A binder for this site on a SHOCT domain-containing protein from Bacillaceae has to satisfy the backbone hydrogen bonds of an open strand edge while fitting a surface that mixes hydrophobic, acidic and basic side chains. All structures and binding effects here are computed, not measured.

Target sequence: MAELAFKEYSFKKGSKTTVYLYQSSIEIIHHGFLGKFNRVKLMQFKNITEVIIKNPGFASNGSIILDCGNNKNKNERHENTIEFAKIEKELAIDLKEMIETKIEEIKGQRADSAIDNFDKLKKLKELADLDILSEEEYQEQKERILES

Starting binder: SLEIEYEVEEEDAPNDDIVIEYEDEDEELSAAEVRATYRRILAQYRRRNPGRPRGKRVIIRARVRRR

The binder's second strand pairs with the target from Lys36 to Leu42, and its helix lies across the target's sheet. Each candidate modifies the running best, initially this design, and its changes are kept only where stated. Changed residues are always the binder's, and their contact partners the target's.

## Candidate 1

Isoleucine 20 goes to glutamine, and glutamates 23 and 28 to methionine. Ile20 and Glu28 form backbone bonds with target Val40 and Leu34 respectively, while Glu23 rests against Phe37. With these changes, the binder is predicted to grip worse. The Val40 bond survives, but those to target Leu34 and Lys36 give way to one with Gly35, so disturbed pairing may be responsible.

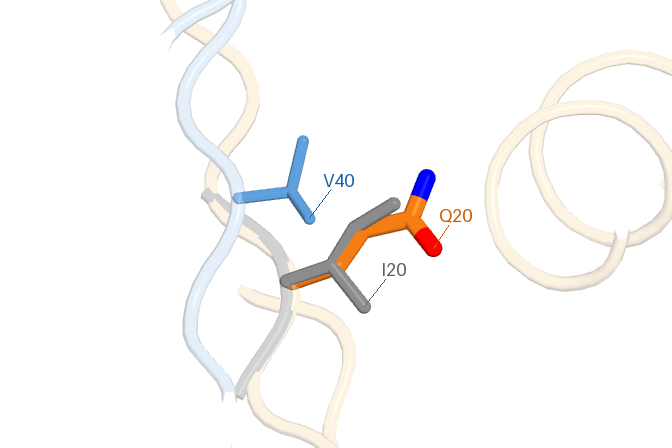
Isoleucine 20 to glutamine beside target Val40, with the old side chain gray, the new orange and the target blue. In every panel, a dashed line is a polar contact in that particular model; the text follows the consensus of the predictions, so the two can differ.

## Candidate 2

Asparagine 15, against target Asn47, goes to isoleucine, and leucine 29, grazing Leu34 and Gly35, to tyrosine. Relative to the running best, the modelled association is about unchanged. Ile15 adds target Cys68 and Tyr29 finds no steady partner; packing lost elsewhere may offset any gain.

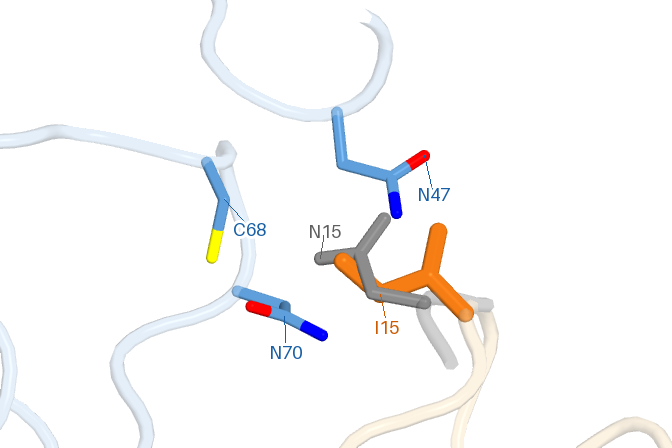
Asparagine 15 to isoleucine, with target Asn47, Cys68 and Asn70.

## Candidate 3

Isoleucine 18 goes to methionine, valine 19 to alanine and arginine 57 to serine. Ile18 pairs with target Leu42, Val19 nestles among Arg39, Lys41 and Glu79, and Arg57 forms a salt bridge with Glu79. One would expect this variant to bind more weakly. Met18 preserves its contacts, so the lost valine packing and salt bridge are likelier causes.

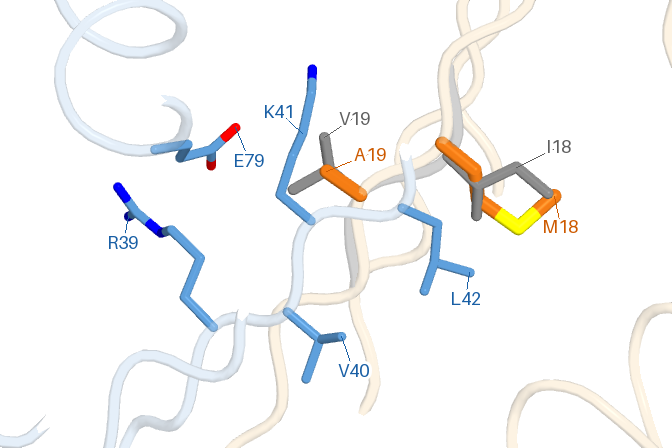
Isoleucine 18 to methionine and valine 19 to alanine, with target Arg39 through Leu42 and Glu79.

## Candidate 4

Glutamate 25 goes to lysine, aspartate 26 to asparagine and glutamate 27 to arginine. The first two skim target Lys36, while the third salt-bridges it and touches Leu34. Predicted affinity stays about level. None of the replacements holds a steady contact, suggesting that this loop's salt bridge contributes little.

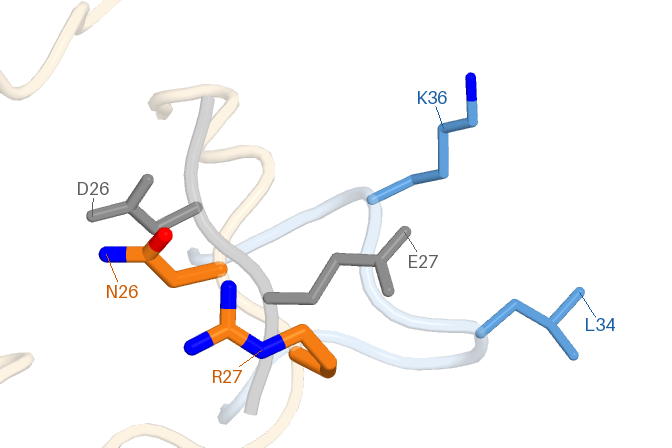
Glutamate 27 to arginine and aspartate 26 to asparagine, with target Leu34 and Lys36.

## Candidate 5

Glutamate 28 goes to aspartate, leucine 29 to tryptophan and arginine 39 to asparagine. The loop pair sits by target Leu34, and Arg39 bonds to target Tyr22 and Glu27. The computed binding outlook is negative. Asn39, shorter and neutral, loses both bonds, and Asp28 releases the Leu34 backbone. Either loss could contribute.

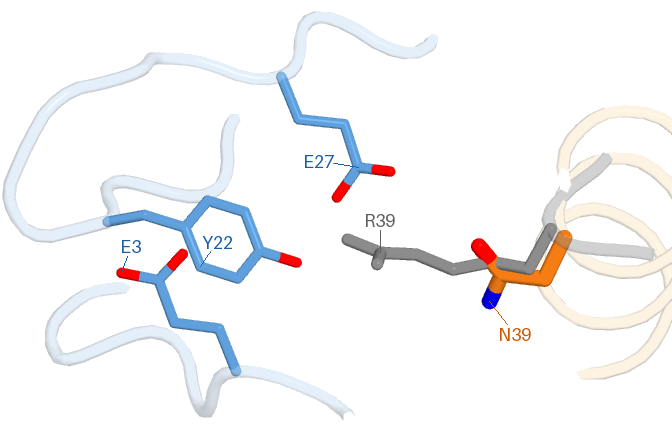
Arginine 39 to asparagine, with target Glu3, Tyr22 and Glu27.

## Candidate 6

In the helix, alanine 31, grazing target His31, goes to isoleucine, and leucine 42, against the target's own Leu42, to lysine. Think of this as a predicted downgrade. Ile31 gains packing with His31, but Lys42 gives up a hydrophobic contact, which probably costs more.

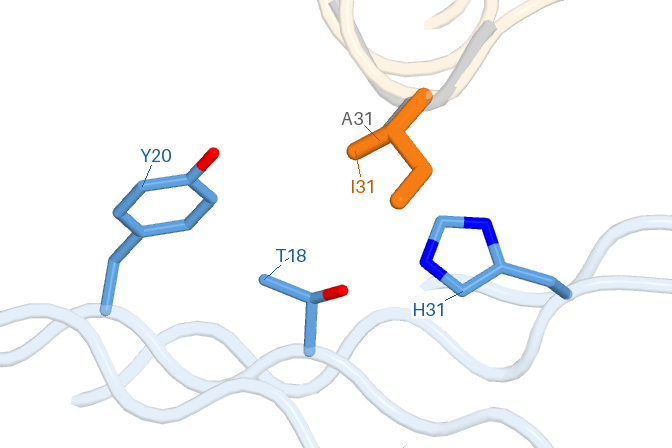
Alanine 31 to isoleucine, with target Thr18, Tyr20 and His31.

## Candidate 7

Tyrosine 38 goes to alanine. This helix residue hydrogen-bonds to target Glu27 and covers Ile29 and Val40. With alanine, the binder is predicted to grip better and becomes the running best. Ala38 retains only Val40, while binder Tyr22 and Asp24 adjust their hydrogen bonds along the strand. Removing the bulky ring may let helix and strand settle more comfortably.

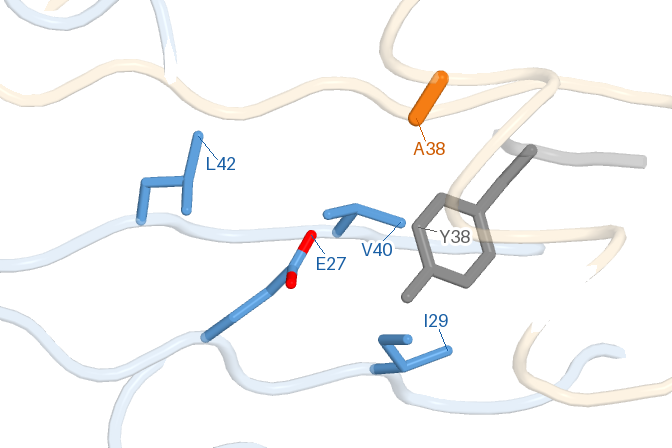
Tyrosine 38 to alanine, with target Glu27, Ile29, Val40 and Leu42.

## Candidate 8

Arginine 35, contacting target Tyr20, Tyr22 and Glu27, goes to tryptophan, and arginine 54, salt-bridged to Glu137, to tyrosine. Relative to the running best, the predicted association weakens sharply. Trp35 still packs and hydrogen-bonds on the sheet, whereas Tyr54 disengages. Removing positive charge near target acids plausibly hurts, though neither change is isolated.

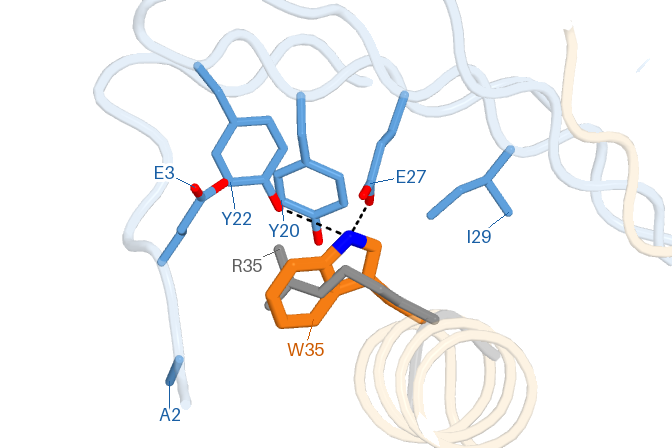
Arginine 35 to tryptophan, with target Tyr20, Tyr22, Glu27 and Ile29.

## Candidate 9

Isoleucine 20 goes to valine, tyrosine 22 to arginine and aspartate 26 to serine. The first two pair with target Val40 and Asn38, and Asp26 brushes Gly35. One would expect far weaker binding. The binder cannot be placed reliably, so its contacts are unknown and offer no explanation.

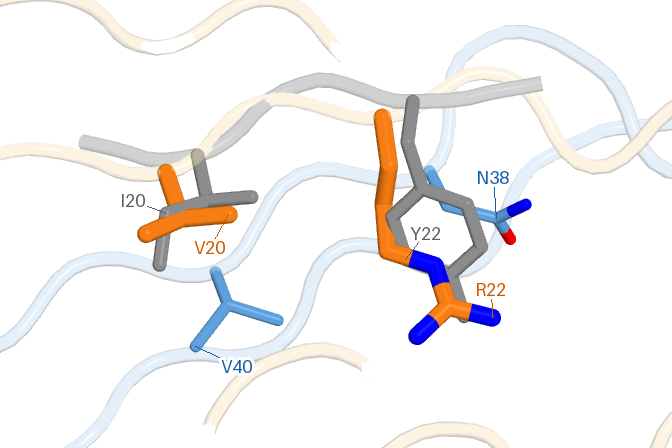
Tyrosine 22 to arginine and isoleucine 20 to valine, overlaid on the earlier pose with target Asn38 and Val40.

## Candidate 10

Aspartate 26 in the loop and alanine 32 in the helix both go to glutamate. They only just reach target Gly35 and Tyr20 respectively. Predicted affinity rises, making this the running best. Both glutamates remain marginal to the interface, so contacts do not explain the gain.

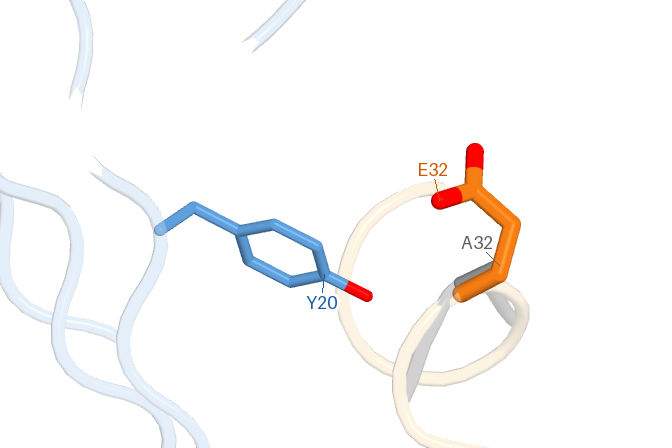
Alanine 32 to glutamate, with target Tyr20.

## Candidate 11

Isoleucine 20, paired with target Val40, goes to tyrosine; glutamate 23, skimming Gly35 through Phe37, to aspartate; and arginine 39, salt-bridged to target Glu27, to leucine. The computed outlook is strongly negative. Tyr20 reaches target Glu27 and Leu42, but the binder shifts and loses salt bridges from positions 17 and 39. The large ring may wedge it out of place.

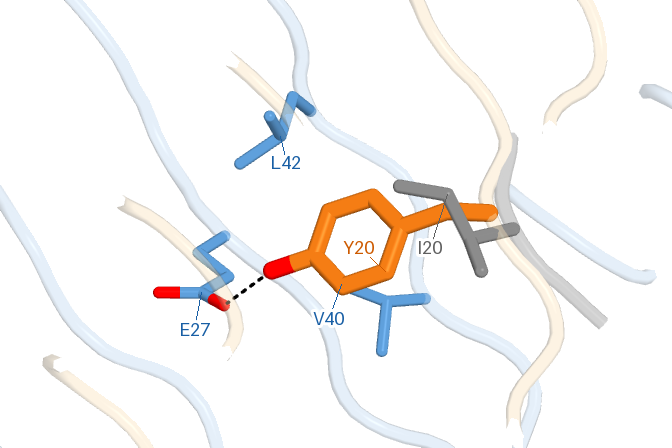
Isoleucine 20 to tyrosine, with target Glu27, Val40 and Leu42.

## Candidate 12

Arginine 57, on the third strand, goes to lysine. The arginine salt-bridges target Glu79 and lies near Lys41. Think of this as neutral for predicted binding. Lysine keeps the bridge, suggesting that either cation serves.

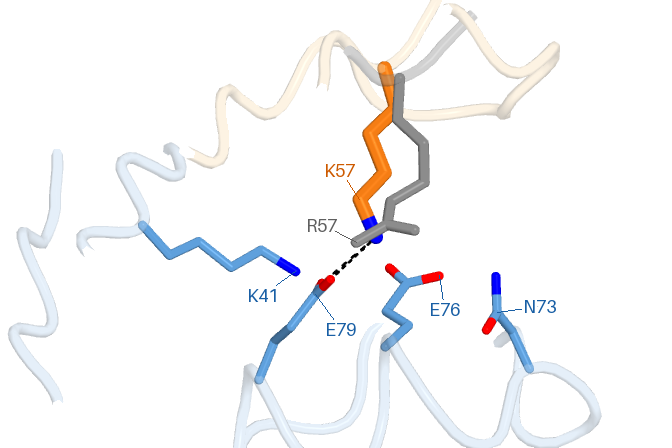
Arginine 57 to lysine, with target Lys41, Glu76 and Glu79.

## Candidate 13

Arginine 57, the partner of target Glu79, now goes to tyrosine. With this change, the modelled grip is worse. Tyr57 replaces the salt bridge with a hydrogen bond. Together with the lysine and serine variants, this suggests that positive charge is what matters here.

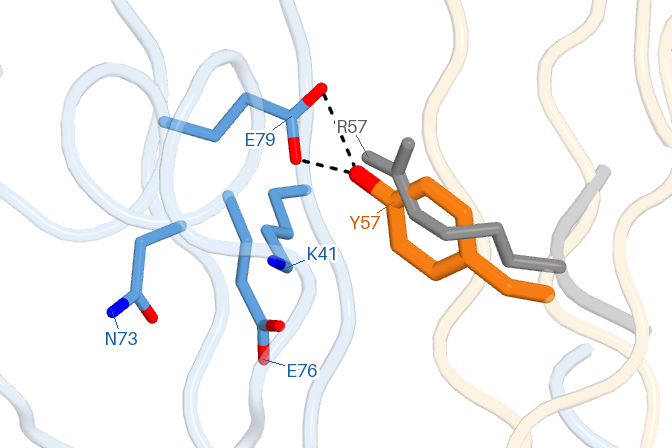
Arginine 57 to tyrosine, with target Lys41, Glu76 and Glu79.

## Candidate 14

Glutamate 11, hydrogen-bonded to target Asn73, goes to valine; leucine 29, grazing His31, to proline; and arginine 52, brushing Ile132 and Glu137, to serine. The predicted association strengthens, and this becomes the running best. Ser52 hydrogen-bonds to target Ser134 and Glu137, binder Arg57 gains a bridge to Glu76, and Val11 disengages. Serine may fit where arginine is too long, and proline may stiffen its loop.

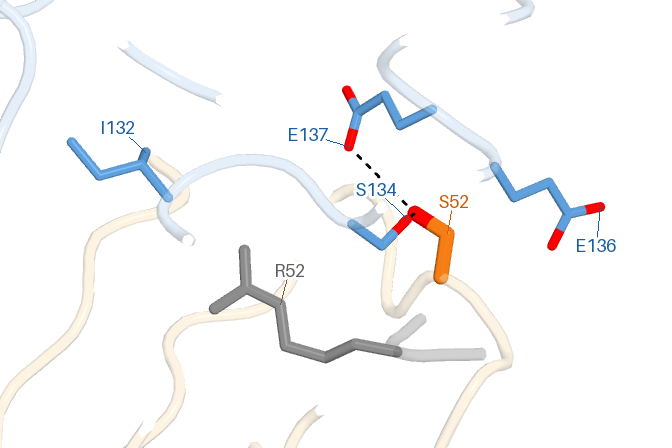
Arginine 52 to serine, with target Ile132, Ser134, Glu136 and Glu137.

## Candidate 15

Aspartate 16, a loop residue near the similarly charged target Glu137, goes to asparagine. One would expect about equally tight binding. Asn16 removes the repulsion and hydrogen-bonds to target Gln44, but water may blunt both effects.

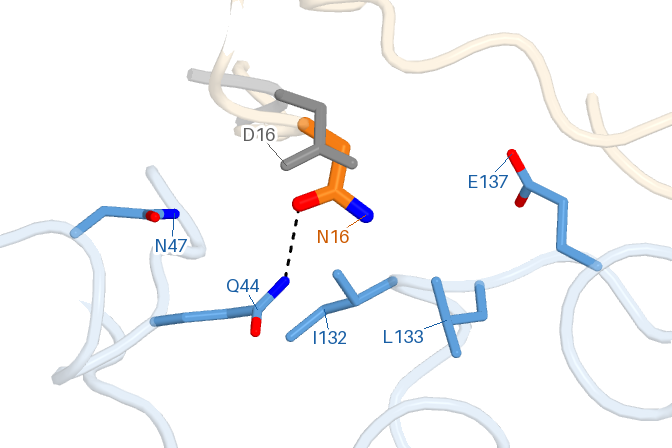
Aspartate 16 to asparagine, with target Gln44 and Glu137.

## Candidate 16

Glutamate 26 goes to aspartate, proline 29 to leucine and serine 52 to arginine. Only Ser52 is firmly engaged, with target Ser134 and Glu137. Predicted affinity falls. Arg52 loses those hydrogen bonds, which fits a role for serine without separating the three reversions.

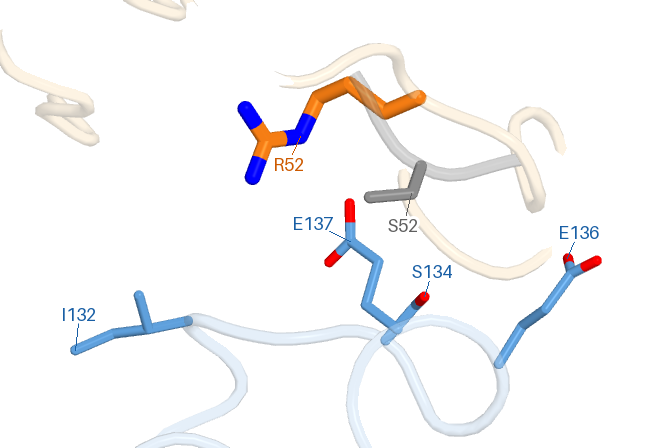
Serine 52 to arginine, with target Ile132, Ser134, Glu136 and Glu137.

## Candidate 17

Isoleucine 18, paired with target Leu42 and leaning on Ile132, goes to valine. The computed outlook is neutral. Val18 loses the Ile132 contact but keeps the backbone bond, apparently the more important one.

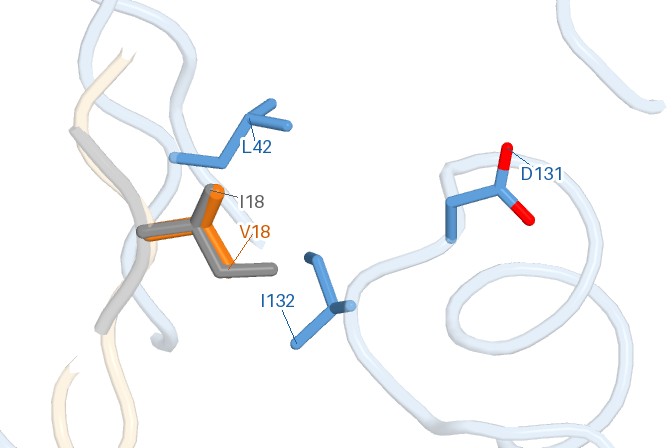
Isoleucine 18 to valine, with target Leu42, Asp131 and Ile132.

## Candidate 18

Aspartate 17 and arginine 46 go to proline, and arginine 39 to aspartate. Asp17 salt-bridges target Lys41, Arg46 bonds to the Asp131 and Ile132 backbone, and Arg39 now only skims Glu3 and Asp131. Think of this as a severe predicted downgrade. No dependable binding geometry emerges. Proline may disrupt the helix, and Asp39 may repel nearby target acids.

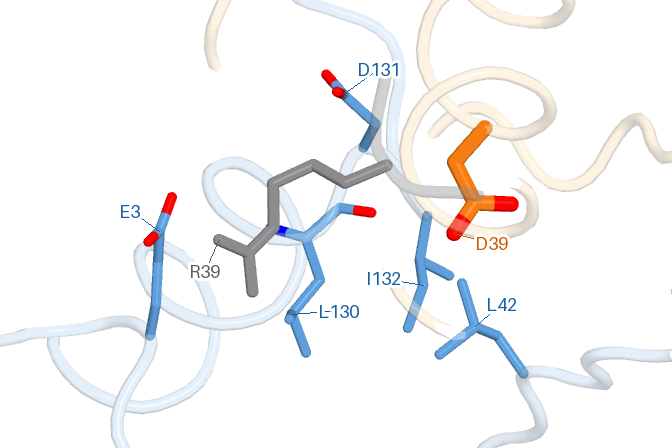
Arginine 39 to aspartate, overlaid on the earlier pose with target Glu3, Leu42 and Asp131.

## Candidate 19

Isoleucine 20, paired with target Val40, goes to methionine, and arginine 54, now salt-bridged to Glu140, to valine. With these changes, the predicted grip is far worse. Met20 adds packing against Val40, but Val54 has no steady partner and the binder shifts. Lost charge, altered strand packing or both could be responsible.

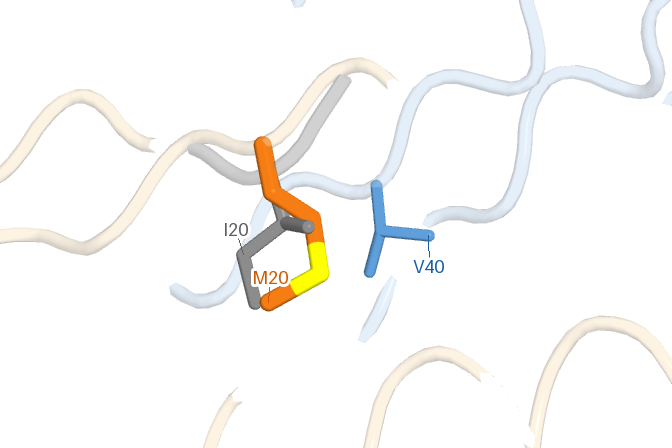
Isoleucine 20 to methionine, with target Val40.

## The resulting design

Candidate 14 is the overall best, predicted to bind far better than the start. It carries tyrosine 38 to alanine, aspartate 26 and alanine 32 to glutamate, glutamate 11 to valine, leucine 29 to proline and arginine 52 to serine.

Final binder: SLEIEYEVEEVDAPNDDIVIEYEDEEEEPSAEEVRATARRILAQYRRRNPGSPRGKRVIIRARVRRR

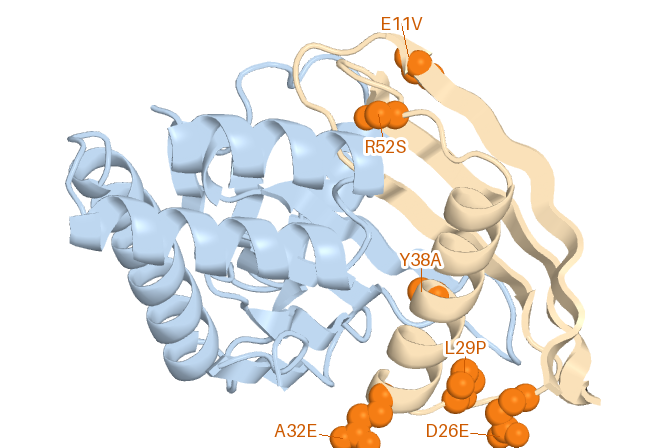
The final complex, with the target pale blue, the binder pale orange and changed side chains as orange spheres.

## What this target wants

The predictions favor a strand whose positions 18, 20 and 22 pair with target Leu42, Val40 and Asn38, with Val19 packed alongside. Isoleucine or valine suits position 18. Every candidate replacing Ile20 fares worse, though always with other changes. On the binder's helix, they favor a small residue at 38, and probably leucine at 42 and arginines at 35, 39 and 46.

Facing the target's acids, the predictions favor a cation at 57 and, less certainly, arginine at 54 and a short hydrogen-bonding residue at 52. They argue against stripping those positive charges, putting proline in the helix, or adding bulk at 20 and 38 just to gain contacts.